# Mutating a minibinder against alkaline shock protein 23

The target was alkaline shock protein 23 from Bacillota, and the sequence used may represent a single domain of it.

Target sequence: MGKEERQNSNYTIMDNEGTGRVQISNEVITIIAGLAATETKGVASMAGNITNELVSRMGIKSLSRGVKVTVENGIVNVDLTLNLDYGYSVPKTCQKVQEKVKTAIENMTGLTVENVNVQIANVMMESGK

Starting minibinder, 77 residues: SLPPSQQIPVRFKDKDGNPVVVPVPKSLYDPKSGRFVLSPEDDAYYLFRIREYRPDITYVEFHRLMDEAAEEYRRQQ

Predicted complex (target, then binder):
């Protein structure tokens, strides 16, 4: 059983009497964050450490790689690890990622994002994408 | 890209009121429940595909659109 390293929580984002509750899992929020980050111009991919045994399954989980989401009392904190494309300003691109990720999560879920922390694993070389 | 016979159209109006169709693979439809069953990856992916046309879309409204499409498909079977 995972302890502090995994989050298997669901969060209520709508509670309609008579029609039930709508919940969103931590896993969906992590993928939303990854999608928003990779849609940002200058982001090459999500980064993170995985074994070669897991590579064949990356199509399913690649968007949550390098993303950690914690939710406490409706407050979301996101940690991202990214690879950037060559030729883009690191500080400007990171700021755009922070804005896109915060906006995506808040608009889609109604939760409040406190921080989006960005770490850069690699900047791709000039033959990059 | 899947052929039309392997897709279910999700129909909605964009931010300007124009009709839009986003195709969703039939493999994601569960005939027993009459609903789409989406992995977290597909959930987020199709949410973002619809968001391209409806920037204000929420997770709740997205699922309402998906349920409406599944119901329409089921009635046509």
């Amino acid at each position: 059983m995972g302890k502090e390293e995994r989050q298997n929580s669901n969060y209520t984002i709508m509670d309609n009497e008579g029609t039930g509750r709508v919940q969103i899992s931590n896993e969906v929020i992590t993928i939303i964050a990854g999608l928003a980050a990779t849609e940002t111009k200058g982001v090459a991919s999500m980064a993170g450490n995985i074994t070669n045994e897991l590579v064949s399954r990356m199509g399913i989980k690649s968007l949550s790689r390098g993303v950690k989401v914690t939710v406490e009392n409706g407050i979301v904190n996101v940690d991202l690890t990214l690879n950037l494309d060559y030729g883009y300003s690191v500080p400007k691109t990171c700021q755009k990622v922070q804005e896109k990720v915060k906006t995506a999560i808040e608009n889609m879920t109604g939760l409040t994002v406190e921080n989006v922390n960005v770490q850069i694993a690699n900047v791709m070389m000039e033959s990059g994408k | 890209s899947l052929p039309p016979s392997q897709q279910i159209p999700v129909r909605f109006k964009d931010k300007d009121g124009n009709p839009v169709v986003v195709p969703v693979p039939k493999s994601l439809y569960d005939p027993k429940s009459g609903r789409f069953v989406l992995s977290p990856e597909d959930d987020a992916y199709y949410l973002f595909r619809i968001r391209e046309y409806r920037p204000d879309i929420t997770y709740v409204e997205f699922h309402r659109l998906m349920d409406e499409a599944a119901e329409e498909y089921r009635r046509q079977q």

The site on the target was largely hydrophobic. Helices supplied V28, I31, I32, L35, I60 and M108, and strands supplied I13, M14, V22 and I24. The site also held charged residues, including E27, E39 and K61.

The starting binder met this surface with two helices. Helix 1 lay against the target's helical residues through P40, E41, A44, L47, F48 and R51, while helix 2 reached the strands through Y59 and V60.

All structures and changes in binding described here were computed, not measured. Each trial was made on the current lead, meaning the best design up to that point, and was compared with it.

## Trial 1: P40K

Binder P40, in helix 1, rested against target E27 and V28. With lysine in its place, the design was a poorer predicted binder, and the starting design remained the current lead. The variant could not be placed reliably on the target. A lysine might in principle have paired with target E27, but the compact, rigid proline may have suited this part of the helix better.

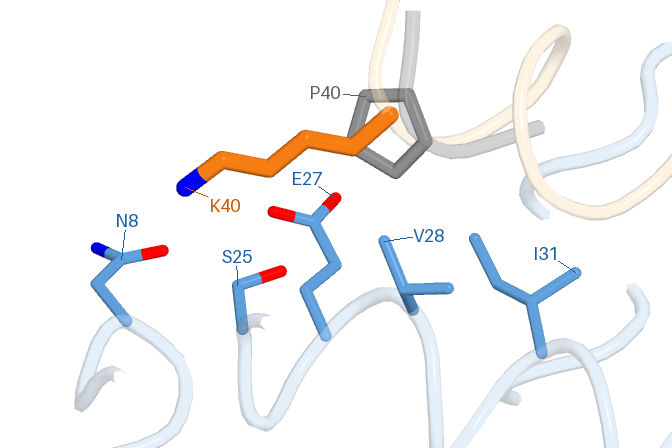
Binder mutation P40K, with the old side chain in gray, the new one in orange, and target N8, S25, E27, V28 and I31 in blue. In every panel, a dashed line is a polar contact in that particular model; the discussion ignores those that don't recur across predictions.

## Trial 2: L47W and I57D

Binder L47, in helix 1, lay against target I32 and M108, while binder I57, in a loop, grazed target N107 and M108. Together the two mutations were predicted to weaken binding greatly, and neither was kept. No dependable model of the complex emerged. Tryptophan may have been too bulky, or aspartate may have brought a charge too near a nonpolar surface, but the trial could not separate these effects.

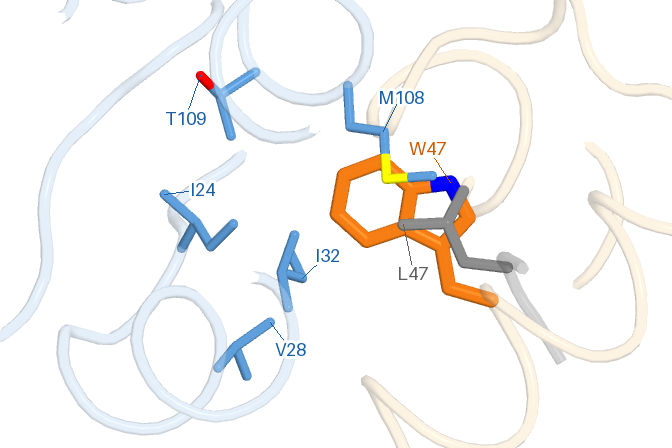
Binder mutation L47W with target I24, V28, I32, M108 and T109.

## Trial 3: F48V and H63Q

Binder F48, in helix 1, spread across target I32, L35, A36, E39 and M108, whereas H63, in helix 2, had no consistent partner. The double mutant was predicted to bind more tightly and became the current lead.

V48 sat against target L35 and I60, and Q63 brushed target V22. Elsewhere, binder D42 formed a salt bridge with target R57, binder Y45 leaned on that same arginine, and binder R51 met target L35. Binder E41 left target I31. The smaller valine may have let helix 1 settle differently, although neither mutation was tested alone.

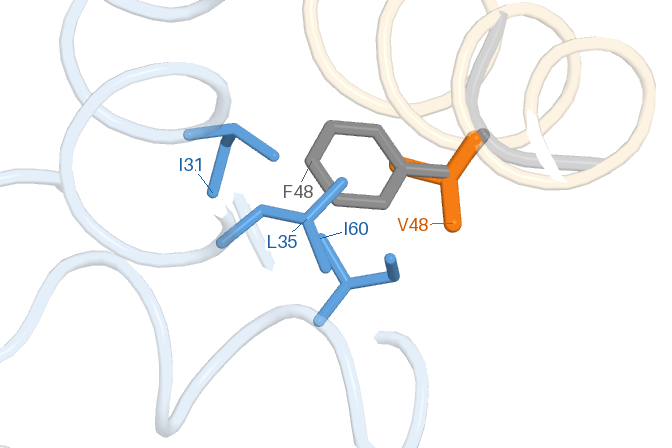
Binder mutation F48V with target I31, L35 and I60, the old binder superimposed on the new pose.

## Trial 4: Y45E

Binder Y45, in helix 1, contacted target R57 and I60. Changing it to glutamate left predicted binding essentially unchanged, so the current lead stayed. E45 kept only a faint contact with target I60 and made no salt bridge to R57. This suggested that the aromatic ring had contributed little overall.

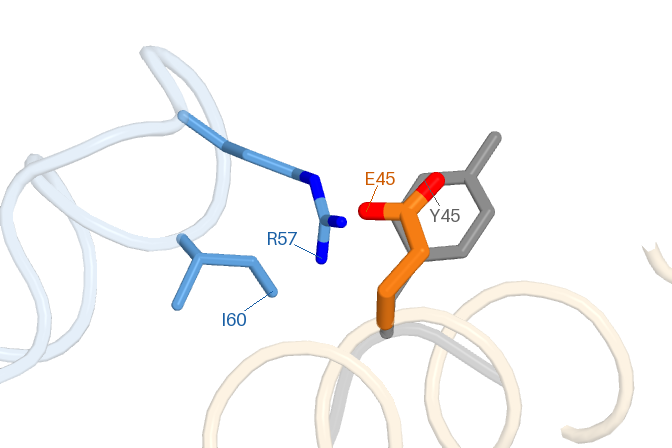
Binder mutation Y45E with target R57 and I60.

## Trial 5: D42L

Leucine replaced binder D42, the helix 1 residue that formed a salt bridge with target R57. By the model, the variant was far less likely to bind, and it was dropped. Its position on the target was uncertain. Leucine could not supply the charge pair, and a greasy side chain may also have been a poor fit for these polar surroundings.

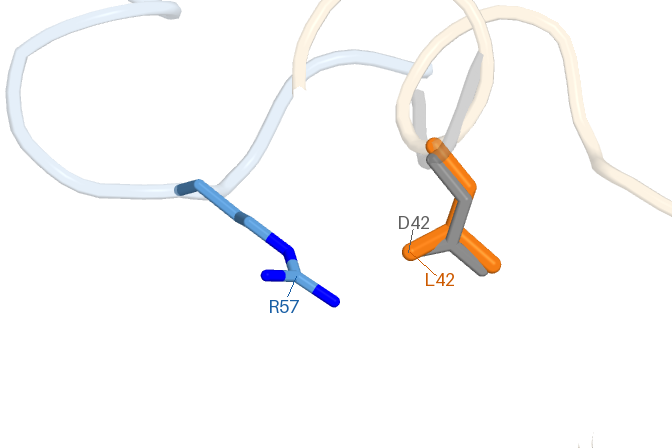
Binder mutation D42L with target R57, the variant superimposed on the earlier design's pose.

## Trial 6: Y59T

Binder Y59, in helix 2, nestled among target I13, V22, I24 and V28, and its backbone formed a hydrogen bond with the backbone of target M108. The threonine variant was a much poorer predicted binder and was set aside. It had no well-defined binding arrangement. A short, branched side chain probably could not span the hydrophobic surface that the ring had covered.

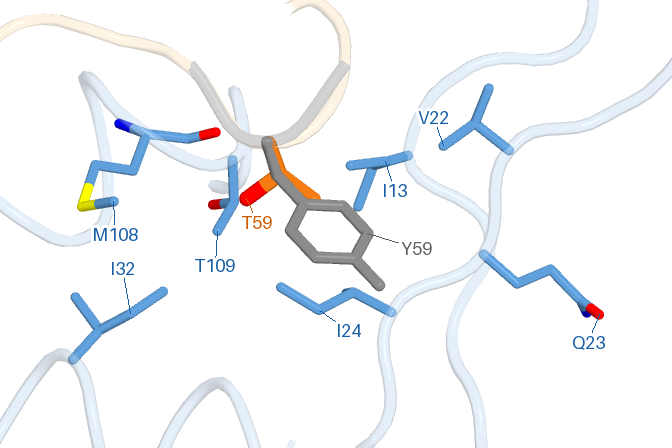
Binder mutation Y59T, overlaid on the earlier design's pose, with target residues including I13, V22, I24 and M108.

## Trial 7: A44E and Y59E

Glutamate replaced both binder A44, which sat in helix 1 against target V28 and I31, and binder Y59, which covered target I13, V22, I24 and V28. The modelled interface deteriorated sharply, and the pair was discarded. New contacts could not be assigned with confidence. Both mutations aimed a carboxylate at nonpolar residues, where shedding its water would be costly, so either could have been responsible.

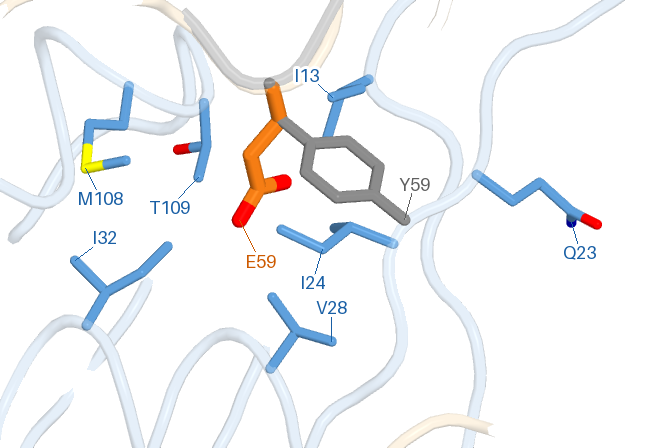
Binder mutation Y59E, overlaid on the earlier design's pose, with target residues including I13, I24, V28 and M108.

## Trial 8: E41V

In the current lead, binder E41 of helix 1 lay against target V55 and S56 and made hydrogen bonds to the backbone of target S56 and R57. With valine there, the design was predicted to bind much more weakly and was not retained. The model gave it no trustworthy placement. Valine probably lacked the reach and polarity that this position called for.

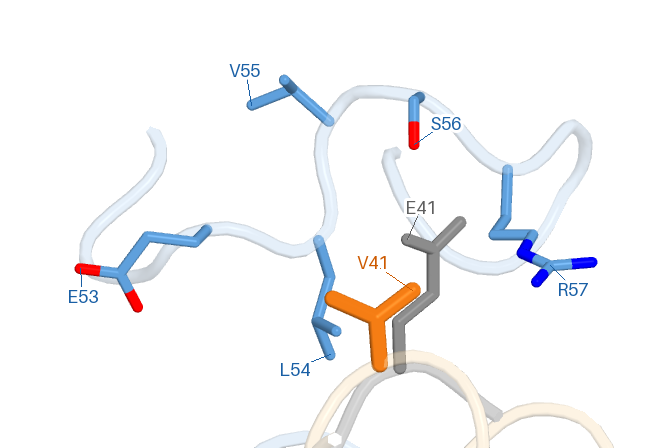
Binder mutation E41V with target E53, L54, V55, S56 and R57.

## Trial 9: L47Y

Tyrosine replaced binder L47, which lay against target I32 and M108. The mutation was predicted to strengthen binding and was carried forward.

Y47 kept both partners. Binder E41 gained a salt bridge with target K61, and binder Y59 now also pressed against target M108. Meanwhile, binder D42 and Y45 lost their contacts with target R57, and binder V48 lost target I60, so the D42 salt bridge was evidently dispensable in this arrangement. A single aromatic ring may have covered I32 and M108 better than leucine did. The larger tryptophan had been tried only alongside I57D, which left any size limit uncertain.

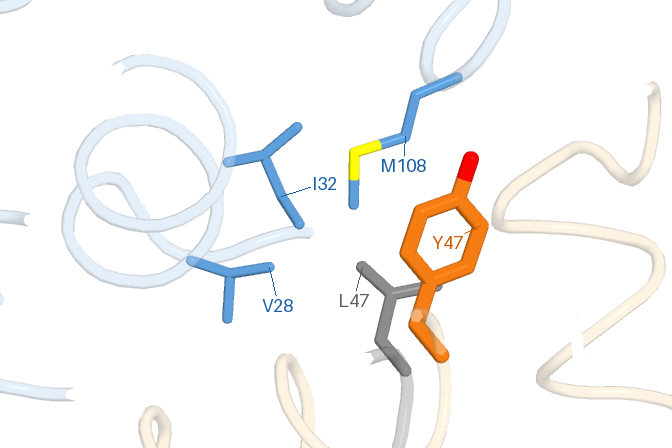
Binder mutation L47Y with target V28, I32 and M108.

## Trial 10: E41K and Y59Q

Binder E41 now touched target I60 and paired with target K61, while binder Y59 covered target I13, V22, I24 and M108. The double mutant was much less likely to bind, by the model, and the current lead stood. No convincing complex was obtained. Lysine would be expected to repel target K61, and glutamine offered a polar amide in place of a broad ring. Their shares of the loss were unknown.

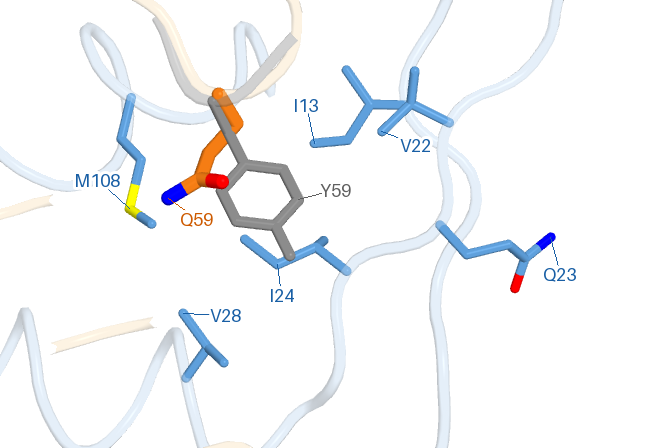
Binder mutation Y59Q, superimposed on the earlier design's pose, with target residues including I13, V22, I24 and M108.

## Trial 11: V48L

Binder V48, whose remaining partner was target L35, was enlarged to leucine. The variant was predicted to bind far more weakly and was rejected. L48 still met target L35 and also reached I32, so the contacts did not explain the loss. One possibility was that the extra reach disturbed the seating of helix 1.

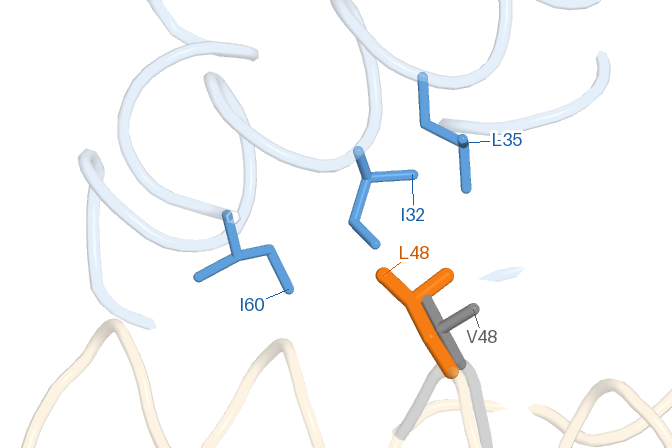
Binder mutation V48L with target I32, L35 and I60.

## Trial 12: D43Y

Binder D43, in helix 1, rested on target V28. Substituting tyrosine was predicted to weaken binding severely, so aspartate stayed. The variant's bound position was unresolved. Although an aromatic ring can pack well against valine, there may have been no room for one here.

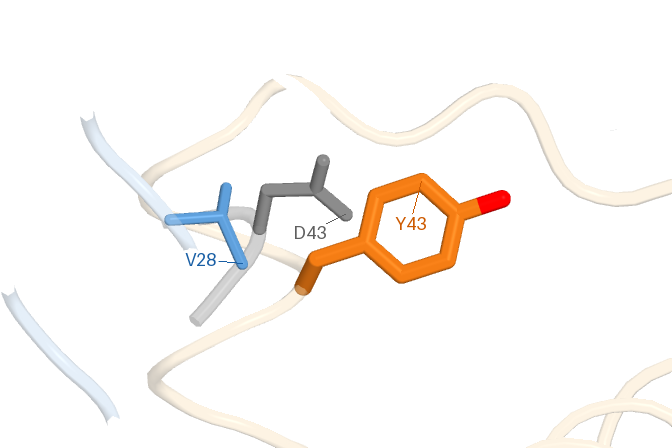
Binder mutation D43Y with target V28.

## Trial 13: D43E

The same binder aspartate, next to target V28, was changed to glutamate, keeping the charge and adding one methylene group. This gave a far poorer predicted binder, which was not adopted. E43 still touched target V28, and the contacts offered no explanation. Taken with D43Y, the result suggested a preference for a short side chain.

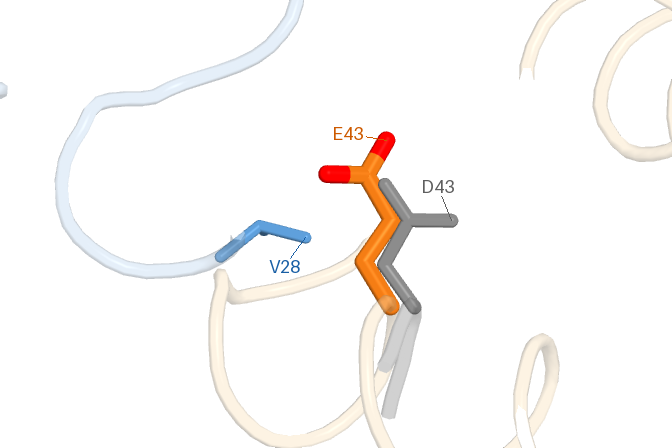
Binder mutation D43E with target V28.

## Trial 14: Y45M

By this point binder Y45 only skimmed target I60. With methionine in its place the modelled interface improved, and the variant became the current lead. M45 touched target I60 just as lightly, but over in helix 2, binder Q63 settled against target V22. The local contacts did not account for the gain, which may have come from a small shift in how the whole binder sat.

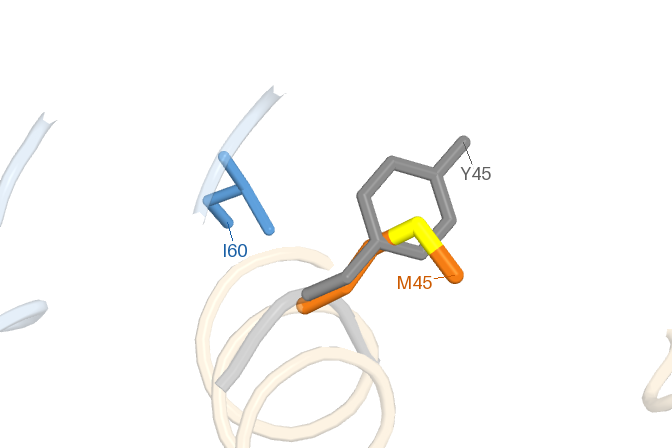
Binder mutation Y45M with target I60.

## Trial 15: V48Y and Q63R

Binder V48 contacted target L35, and binder Q63 contacted target V22. The double mutant was predicted to bind more weakly, and neither mutation was carried forward.

Y48 reached target I32, L35 and E39, forming a hydrogen bond with E39. R63 stayed on target V22 and added a hydrogen bond to the backbone of target Q23, while binder A44 gained target I32. These added contacts did not explain the decline. A cost for bulk at binder position 48 would be consistent with trials 3 and 11, but the arginine could also have contributed.

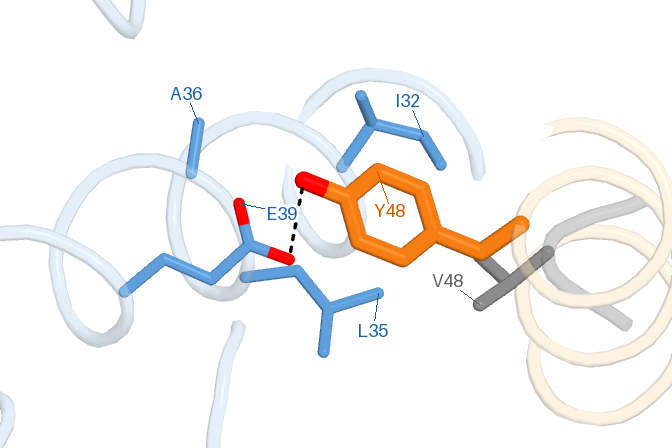
Binder mutation V48Y with target I32, L35, A36 and E39.

## Trial 16: V60A

Binder V60, beside Y59 in helix 2, fitted against target I13, D15 and V22. Trimming it to alanine made the design far less likely to bind, by the model, and valine was retained. The variant found no reliable seat on the target. Removing two methyl groups probably left a gap in the packing against the target's strands.

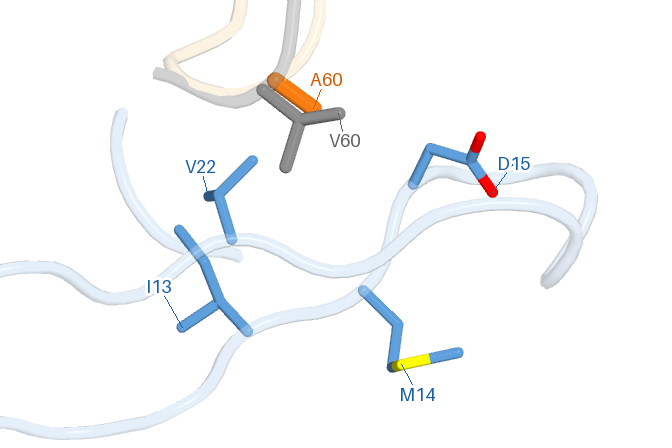
Binder mutation V60A, overlaid on the earlier design's pose, with target I13, M14, D15 and V22.

## Trial 17: E41D

Binder E41 lay against target I60 and K61, forming a salt bridge with the lysine while sitting near the like charge of target E27. When it was shortened to aspartate, the modelled interface deteriorated greatly, and the mutation was dropped.

D41 kept the salt bridge and stayed close to target E27, but no longer reached target I60. Binder V60 also lost its contact with target D15. Charge alone was apparently insufficient, and glutamate's length may have allowed packing and charge pairing at once.

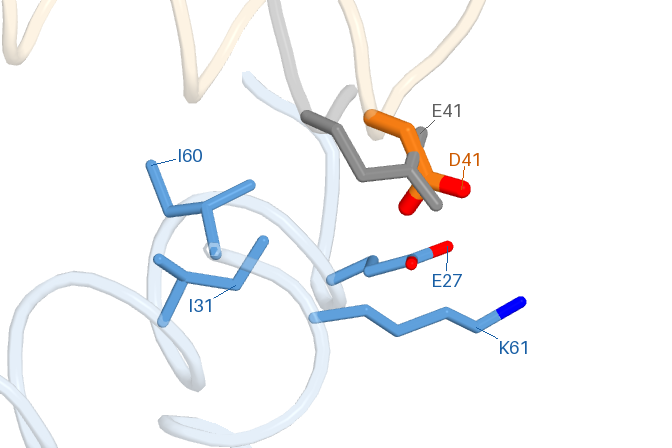
Binder mutation E41D with target E27, I31, I60 and K61.

## Trial 18: P40A and E41D

Alanine replaced binder P40, which touched target E27, and aspartate again replaced binder E41, the partner of target I60 and K61. The combination was a much poorer predicted binder, leaving the current lead in place.

A40 still met target E27, but D41 lost the salt bridge and merely grazed target I31. Binder V60 again parted from target D15. Because E41D alone had caused a large predicted loss, it may have sufficed here, and alanine did not rescue it.

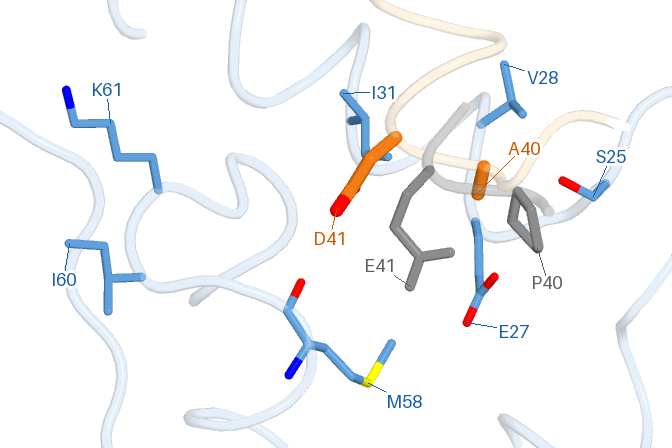
Binder mutations P40A and E41D with target residues including E27, V28, I31, I60 and K61.

## Trial 19: Y59M

Methionine replaced binder Y59, which covered target I13, V22, I24 and M108 and shared a backbone hydrogen bond with M108. The mutation was predicted to weaken binding greatly and was not kept. The complex could not be modelled with confidence. Hydrophobic character alone seemed inadequate, suggesting that the ring's flat, rigid shape mattered, perhaps also for keeping the two backbones aligned.

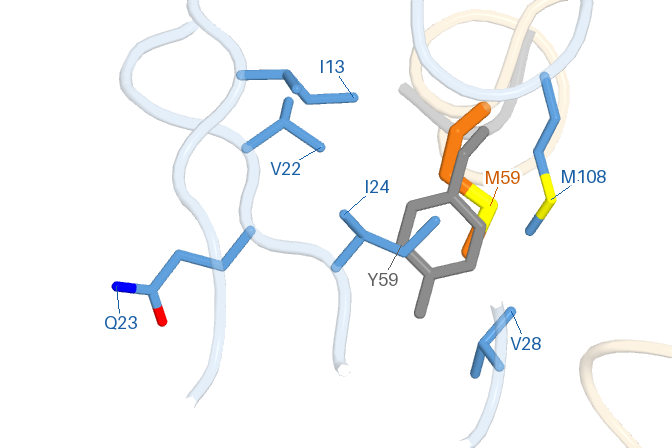
Binder mutation Y59M, superimposed on the earlier design's pose, with target residues including I13, V22, I24 and M108.

## The final design

The best design came from trial 14 and carried Y45M, L47Y, F48V and H63Q. It was a far better predicted binder than the starting design, and its interface was modelled with confidence.

Final sequence: SLPPSQQIPVRFKDKDGNPVVVPVPKSLYDPKSGRFVLSPEDDAMYYVRIREYRPDITYVEFQRLMDEAAEEYRRQQ

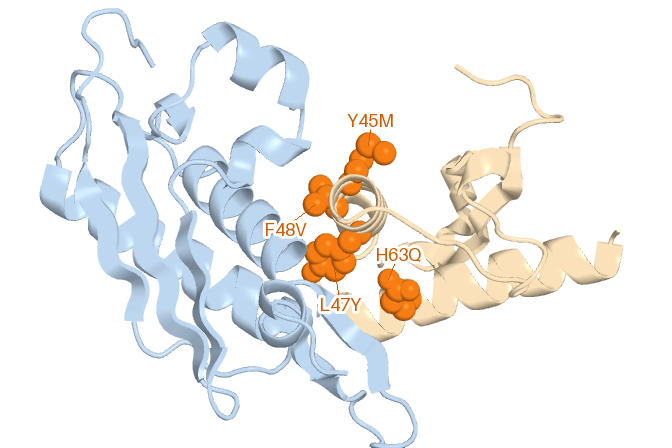
The whole final complex, with the target in pale blue, the binder in pale orange, and the side chains that differ from the start as orange spheres.

## What the predictions favored

On binder helix 2, the predictions favored tyrosine at position 59 and valine at 60. Together these covered target I13, V22, I24 and M108, with a backbone hydrogen bond from Y59 to M108. Threonine or methionine at 59 and alanine at 60 each caused a large predicted loss, as did the double mutants containing Y59E or Y59Q. Binder Q63 added contact with target V22, although its contribution was never isolated.

On binder helix 1, the favored side chains were tyrosine at 47 against target I32 and M108, compact valine at 48 against target L35, and short aspartate at 43 against target V28. Alanine at 44 sat against target I31, but was changed only in a double mutant. At the margins, proline was preferred to lysine at binder position 40, and methionine to tyrosine at 45. Binder position 41 favored glutamate, apparently for both its charge and its reach to target I60 and K61, and position 42 favored aspartate over leucine.

The predictions argued against shrinking the helix 2 pair, enlarging binder positions 43 or 48, and replacing the acids at 41 or 42 with hydrophobic residues. Chemical similarity was no safeguard, since E41D, D43E and V48L were each predicted to weaken binding greatly. On this surface, side chains of suitable length and shape appeared to matter more than added contacts.